The binder covered a largely helical surface of the target, a DUF835 domain-containing protein from Thermococcus sp. An exposed tryptophan and a patch of aliphatic side chains lay there among charged residues. The binder was a nanobody (VHH). All structures and binding outcomes were evaluated in silico, and none was measured.

Target sequence: MMSLRNRPRSSGRRVVDYRRLPSILKASAGNNLVISRRPPEELEKYGVDYIWVAKVPHPKAIPPSKLHVIEQEVWDRLQREGSNVILDATEYLMIENGVEPTLRFIGKLRDITILHGGEFYVTVSDGLEGRVLSVLRRIVE

Starting nanobody: QVQLVESGGGLVQAGGSLRLSCAASGSTGSPNVVGWYRQAPGKQRELVAAIISWEWEMYADSVKGRFTLSRDNAKNTVYLQMNSLKPEDTAVYYCNVALDRQYWGQGTQVTVSS

Modelled complex:
């Protein structure tokens, strides 16, 4: 390993507007795992690995209520190859599971990602309450 | 500054057990993320076990059911209990603690003979 210390802080934000996801994926130099409620057809156009957060049957789908299954799938995927992780389902997960369980879930995904050498990002919409957004930024950085 | 010291490595026959310790000393903060990594000669370092968010334990498939994490907060020490050891487990084992940054120990050698 060239360095055993933590990476320097990035100058960019880790909590970003959901509308920026397409441009982030096009600009990303690294491998990405995207956890999203966007349709698979859109995600496949970017050539990324993904978990589709959805209640319908599909090979890549995991229901929003099954947070532990998402956590395990992220761990298993990163065990094979480290990558960045982008969560693009925050408000949907909050509606389905509540704010606090979703924030704990986000913290777990961040930790799993960091342990595998990747960077963790979360998208949000304009509708997220400011107090919740502040807590989310503290978790994610 | 946080310093990590791994111990408990050694030579053991296949099927045997070892208990690794990772003792943290120095200033500041209780870690919420602790990982054990291993690196065999000529291979990349791999994450084999982790405590996430203080309480969630996750394991690599190759060690599930054989390795168990535990911690003693009074001693600021994390343990990796390794049972049913295989020659494939031979490696240098490192602990990692995430606080304001990640901290690494010096490593402890585990050698499993057939």
């Amino acid at each position: 390993m060239m360095s055993l210390r933590n990476r320097p802080r990035s100058s960019g934000r880790r909590v970003v507007d959901y509308r920026r996801l397409p441009s982030i994926l096009k600009a990303s130099a690294g491998n990405n795992l995207v956890i999203s409620r966007r349709p698979p057809e859109e995600l496949e156009k970017y050539g990324v690995d993904y978990i589709w957060v959805a209640k319908v049957p599909h090979p890549k789908a995991i229901p929003p209520s099954k947070l532990h299954v998402i956590e395990q799938e992220v761990w298993d995927r990163l065990q094979r190859e480290g990558s960045n992780v982008i969560l693009d389902a925050t408000e949907y997960l909050m509606i389905e599971n509540g704010v606090e369980p979703t924030l704990r879930f986000i913290g777990k995904l961040r930790d799993i990602t960091i342990l595998h050498g990747g960077e963790f990002y979360v998208t949000v919409s304009d509708g997220l309450e400011g107090r919740v957004l502040s807590v989310l930024r503290r978790i994610v950085e | 500054q946080v310093q990590l010291v791994e111990s408990g490595g050694g030579l053991v026959q296949a099927g045997g057990s070892l208990r690794l310790s990772c003792a943290a000393s120095g200033s500041t903060g209780s870690p919420n993320v602790v990982g054990w990594y291993r690196q065999a000669p000529g291979k990349q370092r791999e994450l084999v076990a982790a405590i996430i968010s203080w309480e969630w334990e996750m394991y690599a498939d190759s060690v599930k059911g054989r390795f168990t994490l535990s911690r003693d907060n009074a001693k600021n020490t994390v343990y990796l209990q390794m049972n049913s050891l295989k020659p494939e487990d031979t490696a240098v084992y490192y602990c990692n603690v995430a606080l304001d940054r990640q901290y690494w120990g010096q490593g402890t050698q585990v050698t499993v003979s057939s």

Numbering runs sequentially along each chain, with no antibody scheme applied. In the starting model, the nanobody's Leu47, Ala50 and Met58 gathered around target Trp75, while its Val33, Leu47 and Ile52 met target Leu115. Each mutant was built on the current lead, the best design up to that point, and compared with it.

## Mutant 1: Tyr59→Met

Tyr59→Met, in CDR2, ranked far worse than the starting design. Tyr59 had hydrogen-bonded to target Trp75 through its backbone, and methionine kept that bond. Binder Gln102 also gained a hydrogen bond to the backbone of target Ile114. These contacts did not explain the drop, though the tyrosine ring may have supported the nanobody's own structure.

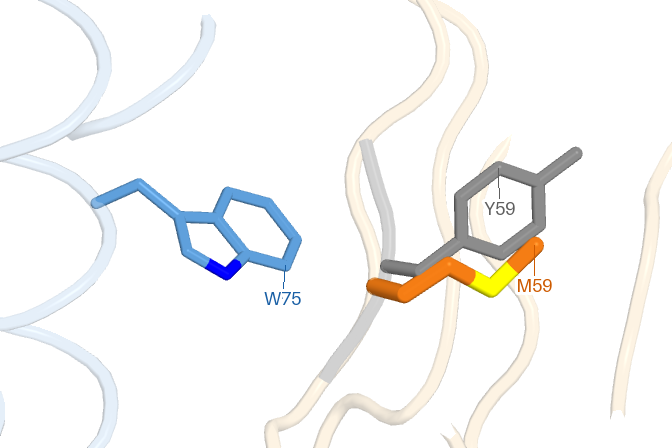
Tyr59→Met beside target Trp75, with the old side chain in gray, the new one in orange and target residues in blue. Dashes in these pictures mark polar contacts in a single prediction; the description keeps to bonds found in a majority of the models.

## Mutant 2: Tyr59→Leu

With Tyr59→Leu, predicted affinity decreased sharply. The backbone hydrogen bond to target Trp75 again survived, as might be expected of a bond that needs no side chain. A branched hydrophobic residue evidently could not replace the tyrosine either, and the starting design remained the current lead.

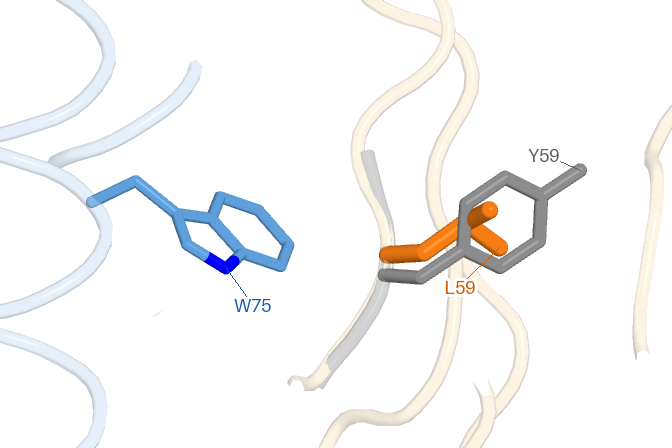
Tyr59→Leu, shown with target Trp75.

## Mutant 3: Gly35→Asn

Gly35→Asn, in CDR1, was predicted to be severely damaging. Glycine had only grazed target Leu115, whereas asparagine pressed against it. The closer contact probably came at a cost, since it put a polar amide against a hydrocarbon side chain where there may have been little room.

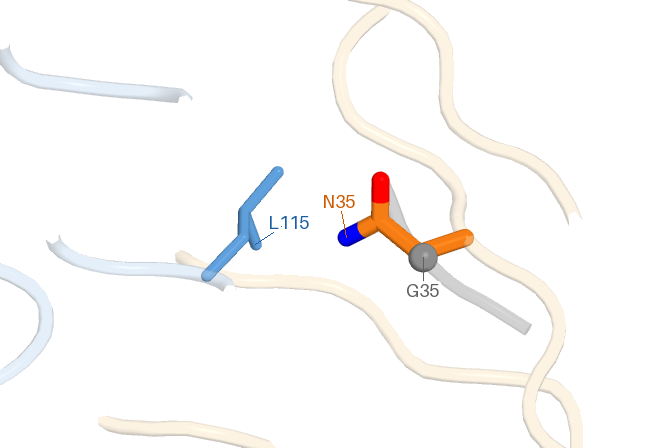
Gly35→Asn next to target Leu115.

## Mutant 4: Val33→Thr

Val33→Thr, also in CDR1, outperformed the starting design in silico and became the current lead. Valine had rested against target Asp111 and Leu115. Threonine, which has nearly the same shape, kept both contacts and added a hydrogen bond to Asp111. A side chain with a hydroxyl and a methyl plausibly suited this boundary between charged and nonpolar surface.

Elsewhere, binder Glu55 formed a salt bridge with target Lys108, the backbone of binder Leu99 hydrogen-bonded to target Arg110, and binder Gln102 settled against target Ile114. Binder Ile52 lost contact with target Asp111 and Leu115, and binder Asp61 no longer sat near the like charge of target Asp76. Some of the gain may have come from these adjustments.

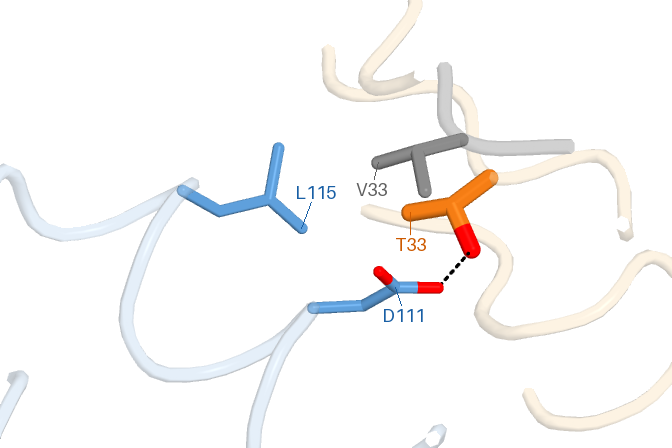
Val33→Thr with target Asp111 and Leu115.

## Mutant 5: Gly35→Arg

Gly35→Arg underperformed the current lead by a wide margin in silico. In place of glycine's faint contact with target Leu115, no reliable binding arrangement emerged, so arginine's contacts could not be read. A long, charged side chain was presumably hard to accommodate beside that leucine.

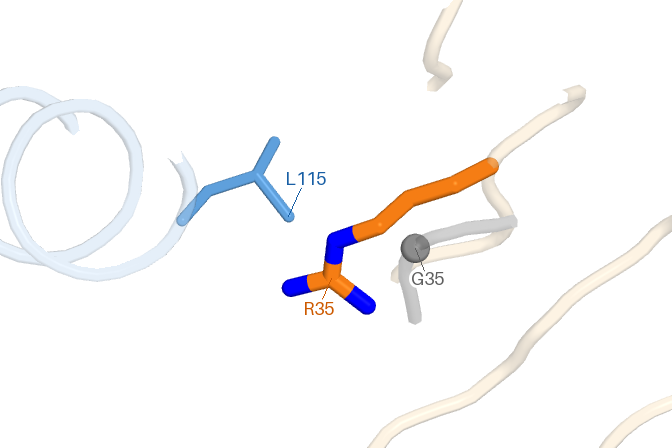
Gly35→Arg, with target Leu115 drawn.

## Mutant 6: Tyr59→Leu

Tyr59→Leu, now made on the design carrying Thr33, ranked worse. This time the backbone hydrogen bond to target Trp75 gave way to a marginal contact, while binder Trp56 came to lie against target Lys108. Leucine had also fared poorly with the hydrogen bond intact, so its loss was unlikely to be the whole explanation.

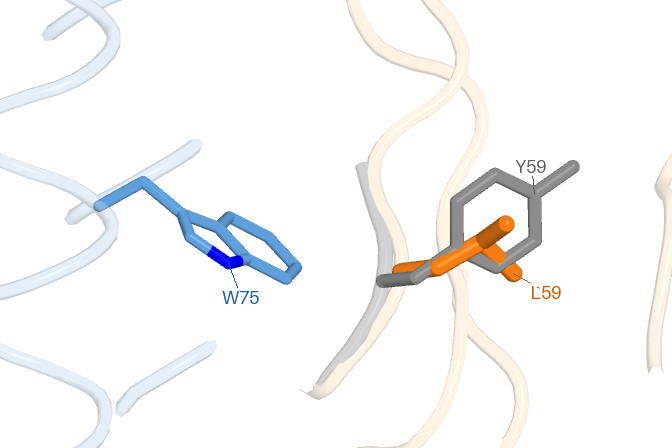
Tyr59→Leu in the Thr33 background, near target Trp75.

## Mutant 7: Tyr59→Ser

Tyr59→Ser was predicted to destabilize the complex strongly. Serine preserved the backbone hydrogen bond to target Trp75, and binder Ala98 picked up a contact with target Leu115. A small hydroxyl-bearing residue thus stood in for tyrosine no better than the aliphatic ones had. This hinted at a structural role for the ring that contacts with the target did not reveal.

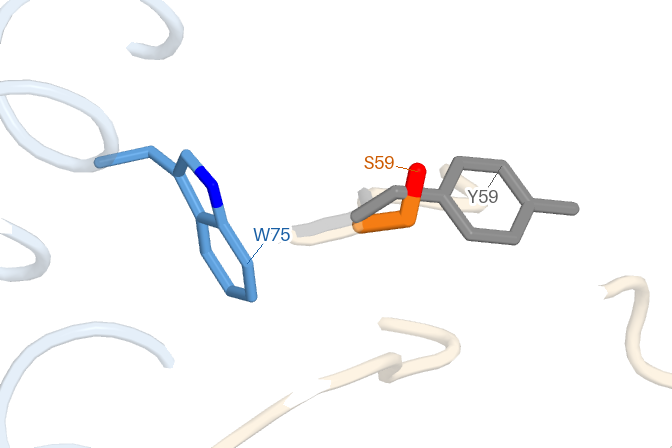
Tyr59→Ser alongside target Trp75.

## Mutant 8: Gly35→Trp

Predicted affinity fell steeply with Gly35→Trp. Glycine had lightly brushed target Leu115, and with tryptophan the nanobody could not be placed with confidence. Polar, charged and aromatic replacements had now all ranked far worse. The simplest inference was that this position had to stay very small for the target's leucine to approach.

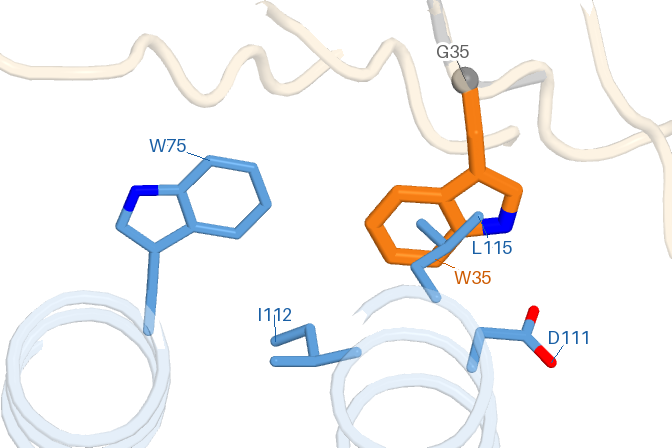
Gly35→Trp laid onto the earlier design's pose, with target Trp75, Asp111, Ile112 and Leu115.

## Mutant 9: Ile52→Met

Ile52→Met, in CDR2, underperformed in silico. Isoleucine had contacted target Lys108 and Ile112, whereas methionine kept Ile112 but exchanged Lys108 for Asp111. Binder Trp56 gained contact with target Lys108, and the salt bridge from binder Glu55 to that lysine disappeared. The stiffer, branched isoleucine may have held this part of the loop in a more favorable position.

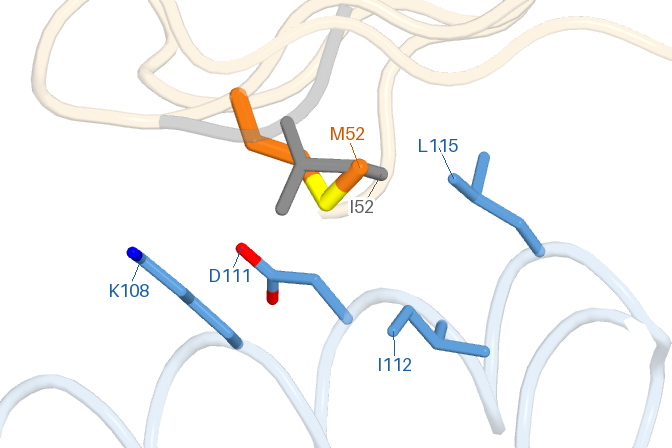
Ile52→Met among target Lys108, Asp111, Ile112 and Leu115.

## Mutant 10: Gln102→Met

For Gln102→Met, in CDR3, predicted affinity increased, and the mutant was carried forward as the current lead. Glutamine had touched target Ile114, while methionine reached both Ile114 and Leu115. The pose shifted, bringing binder Ala98 against target Asp111 and Leu115.

The salt bridge between binder Glu55 and target Lys108 was lost, as was the backbone hydrogen bond from binder Leu99 to target Arg110. Covering the aliphatic patch with a flexible, nonpolar side chain apparently outweighed those polar contacts.

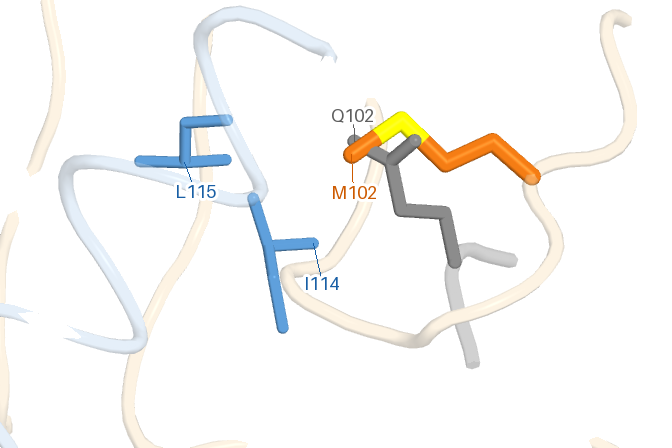
Gln102→Met with target Ile114 and Leu115.

## Mutant 11: Ala98→Leu

Ala98→Leu, in CDR3, was predicted to be tolerated, ranking about level with the current lead, and was not kept. Alanine had contacted target Asp111, Ile114 and Leu115. In a shifted pose, leucine retained Asp111 and Ile114 but missed Leu115. The extra hydrophobic bulk seemed to fit without improving on what the methyl group already did.

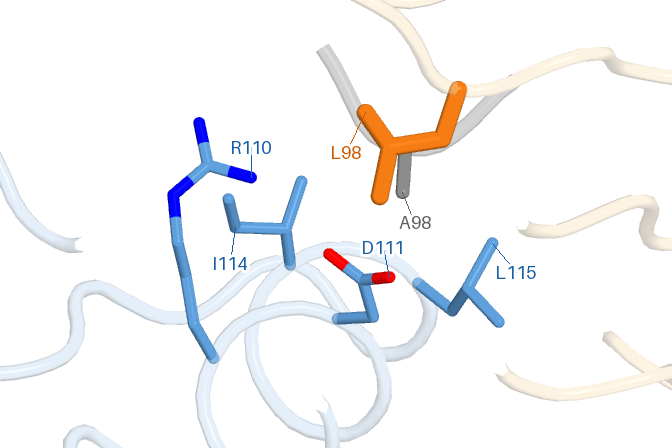
Ala98→Leu amid target Arg110, Asp111, Ile114 and Leu115.

## Mutant 12: Met58→Phe

Met58→Phe, in CDR2, ranked far below the current lead. Phenylalanine met the same target residues as methionine, namely Gln72, Trp75 and Ile112. However, the pose moved, and neighboring binder Tyr59 lost its backbone hydrogen bond to target Trp75. The return of the binder's Glu55 salt bridge and Leu99 hydrogen bond did not compensate. A rigid ring probably could not mold itself to the tryptophan as methionine had.

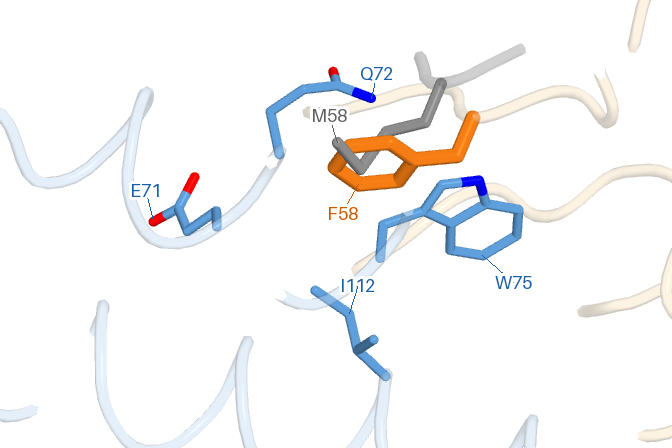
Met58→Phe with target Glu71, Gln72, Trp75 and Ile112.

## Mutant 13: Asp100→Gln

Asp100→Gln, in CDR3, left predicted affinity essentially unchanged and was not adopted. Aspartate had formed a salt bridge with target Arg110, whereas glutamine found no consistent partner. The pose shifted, and binder Met102 came away from target Ile114 and Leu115. The contacts did not explain why these losses cost so little, which cautioned against treating either interaction as indispensable.

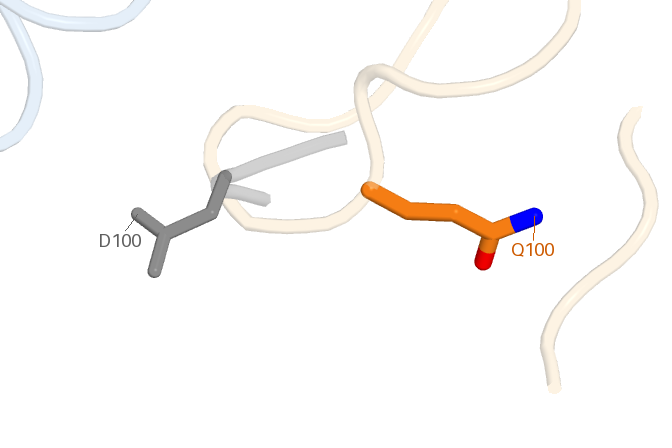
Asp100→Gln with the old binder laid onto the new pose, where no target residue was close enough to draw.

## Mutant 14: Ala98→Asn

Ala98→Asn was predicted to destabilize the complex. Alanine had sat against target Asp111, Ile114 and Leu115, but after a shift in pose asparagine only skimmed Arg110, Asp111 and Ile114. Because the larger leucine had been tolerated, polarity was a likelier problem than size. An amide gives up favorable contact with water when it approaches a nonpolar patch.

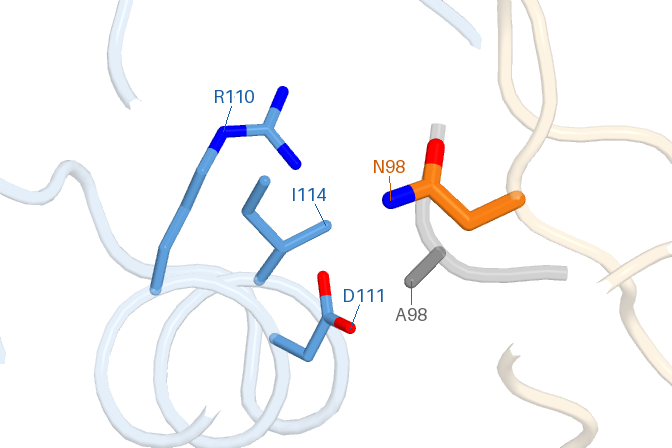
Ala98→Asn with the old binder laid onto the new pose, showing target Arg110, Asp111 and Ile114.

## Mutant 15: Thr33→Asn

Thr33→Asn ranked worse than the current lead. Asparagine kept threonine's hydrogen bond to target Asp111 but gave up the contact with Leu115. As the pose changed, binder Tyr37 lost its packing against target Leu115, and binder Ala98 left both Asp111 and Leu115, although binder Ile52 gained target Trp75 and Leu115. Valine had offered only the packing and asparagine mainly the hydrogen bond, so threonine's advantage seemed to lie in supplying both.

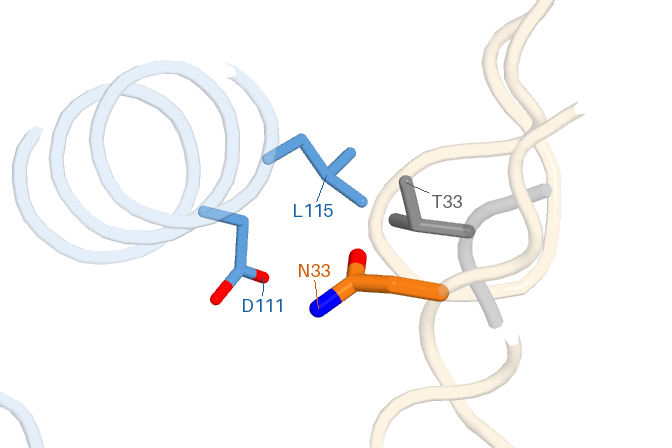
Thr33→Asn beside target Asp111 and Leu115.

## Mutant 16: Met58→Tyr

A large decrease in predicted affinity followed Met58→Tyr. Methionine had touched target Gln72, Trp75 and Ile112, while tyrosine retained only Trp75. In the altered pose, binder Leu47 lost its backbone hydrogen bond to target Gln79 and its contacts with Leu115 and His116. Binder Glu55 regained its salt bridge to target Lys108, and binder Trp56 reached target Trp75, but neither made up the difference. As with phenylalanine, the ring appeared to disturb how the nanobody sat on the target.

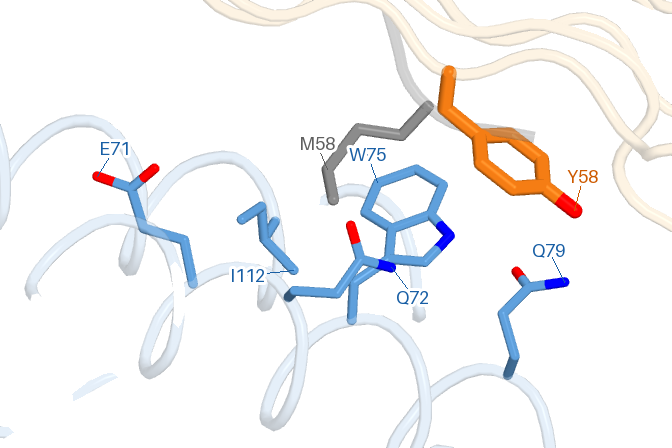
Met58→Tyr with target Glu71, Gln72, Trp75, Gln79 and Ile112.

## Mutant 17: Trp56→Leu

Trp56→Leu, in CDR2, was predicted to be advantageous and became the current lead. Tryptophan had leaned on target His68, whereas leucine lay against target Glu71 and Lys108, whose side chains have nonpolar stems. The pose adjusted so that binder Ile52 met target Trp75 and binder Glu55 restored its salt bridge with target Lys108. Binder Met58 exchanged target Ile112 for Glu71. The smaller side chain may have let the loop seat more closely.

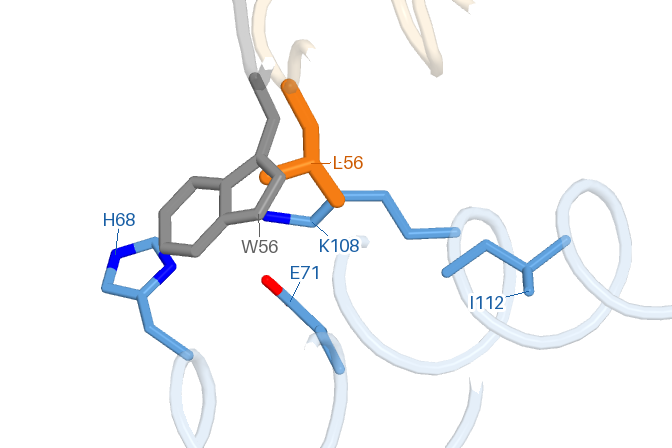
Trp56→Leu with target His68, Glu71, Lys108 and Ile112.

## What the target wanted from a binder

The best design carried Val33→Thr, Gln102→Met and Trp56→Leu. It ranked far better than the start, and its interface was predicted with confidence.

Final nanobody: QVQLVESGGGLVQAGGSLRLSCAASGSTGSPNTVGWYRQAPGKQRELVAAIISWELEMYADSVKGRFTLSRDNAKNTVYLQMNSLKPEDTAVYYCNVALDRMYWGQGTQVTVSS

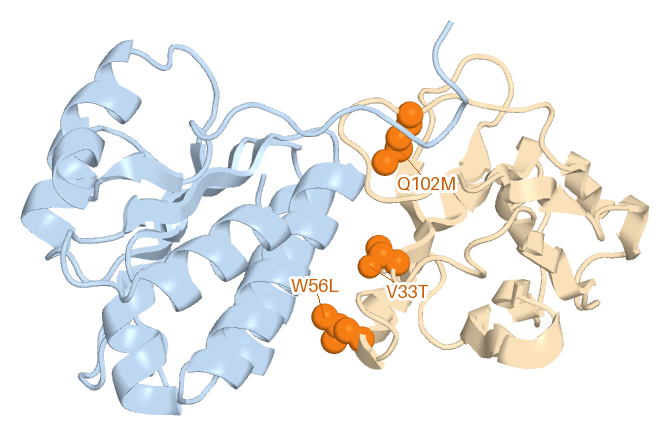
The whole final complex, with the target in pale blue, the binder in pale orange and the side chains that differ from the start as orange spheres.

The predictions favored close, mostly aliphatic coverage of two target sites. Trp75 was surrounded by binder Leu47, Ala50, Ile52 and Met58 and hydrogen-bonded to the backbone of Tyr59. The patch at target Ile114 and Leu115 was covered by binder Thr33, Tyr37, Leu47, Ala98 and Met102, with Tyr37 also hydrogen-bonding to the leucine's backbone. At the edges, binder Glu55 paired with target Lys108, and binder Asp100 now paired with target Arg14, although such salt bridges were a poor guide to ranking.

On the binder, the predictions favored threonine at 33, able both to hydrogen-bond to target Asp111 and to touch Leu115. They also preferred branched isoleucine at 52, leucine over tryptophan at 56, flexible methionine at 58 and 102, and a nonpolar residue at 98. They argued against adding a side chain at Gly35, replacing Tyr59, placing an aromatic ring at 58, or putting asparagine at 33 or 98 beside the target's aliphatic patch.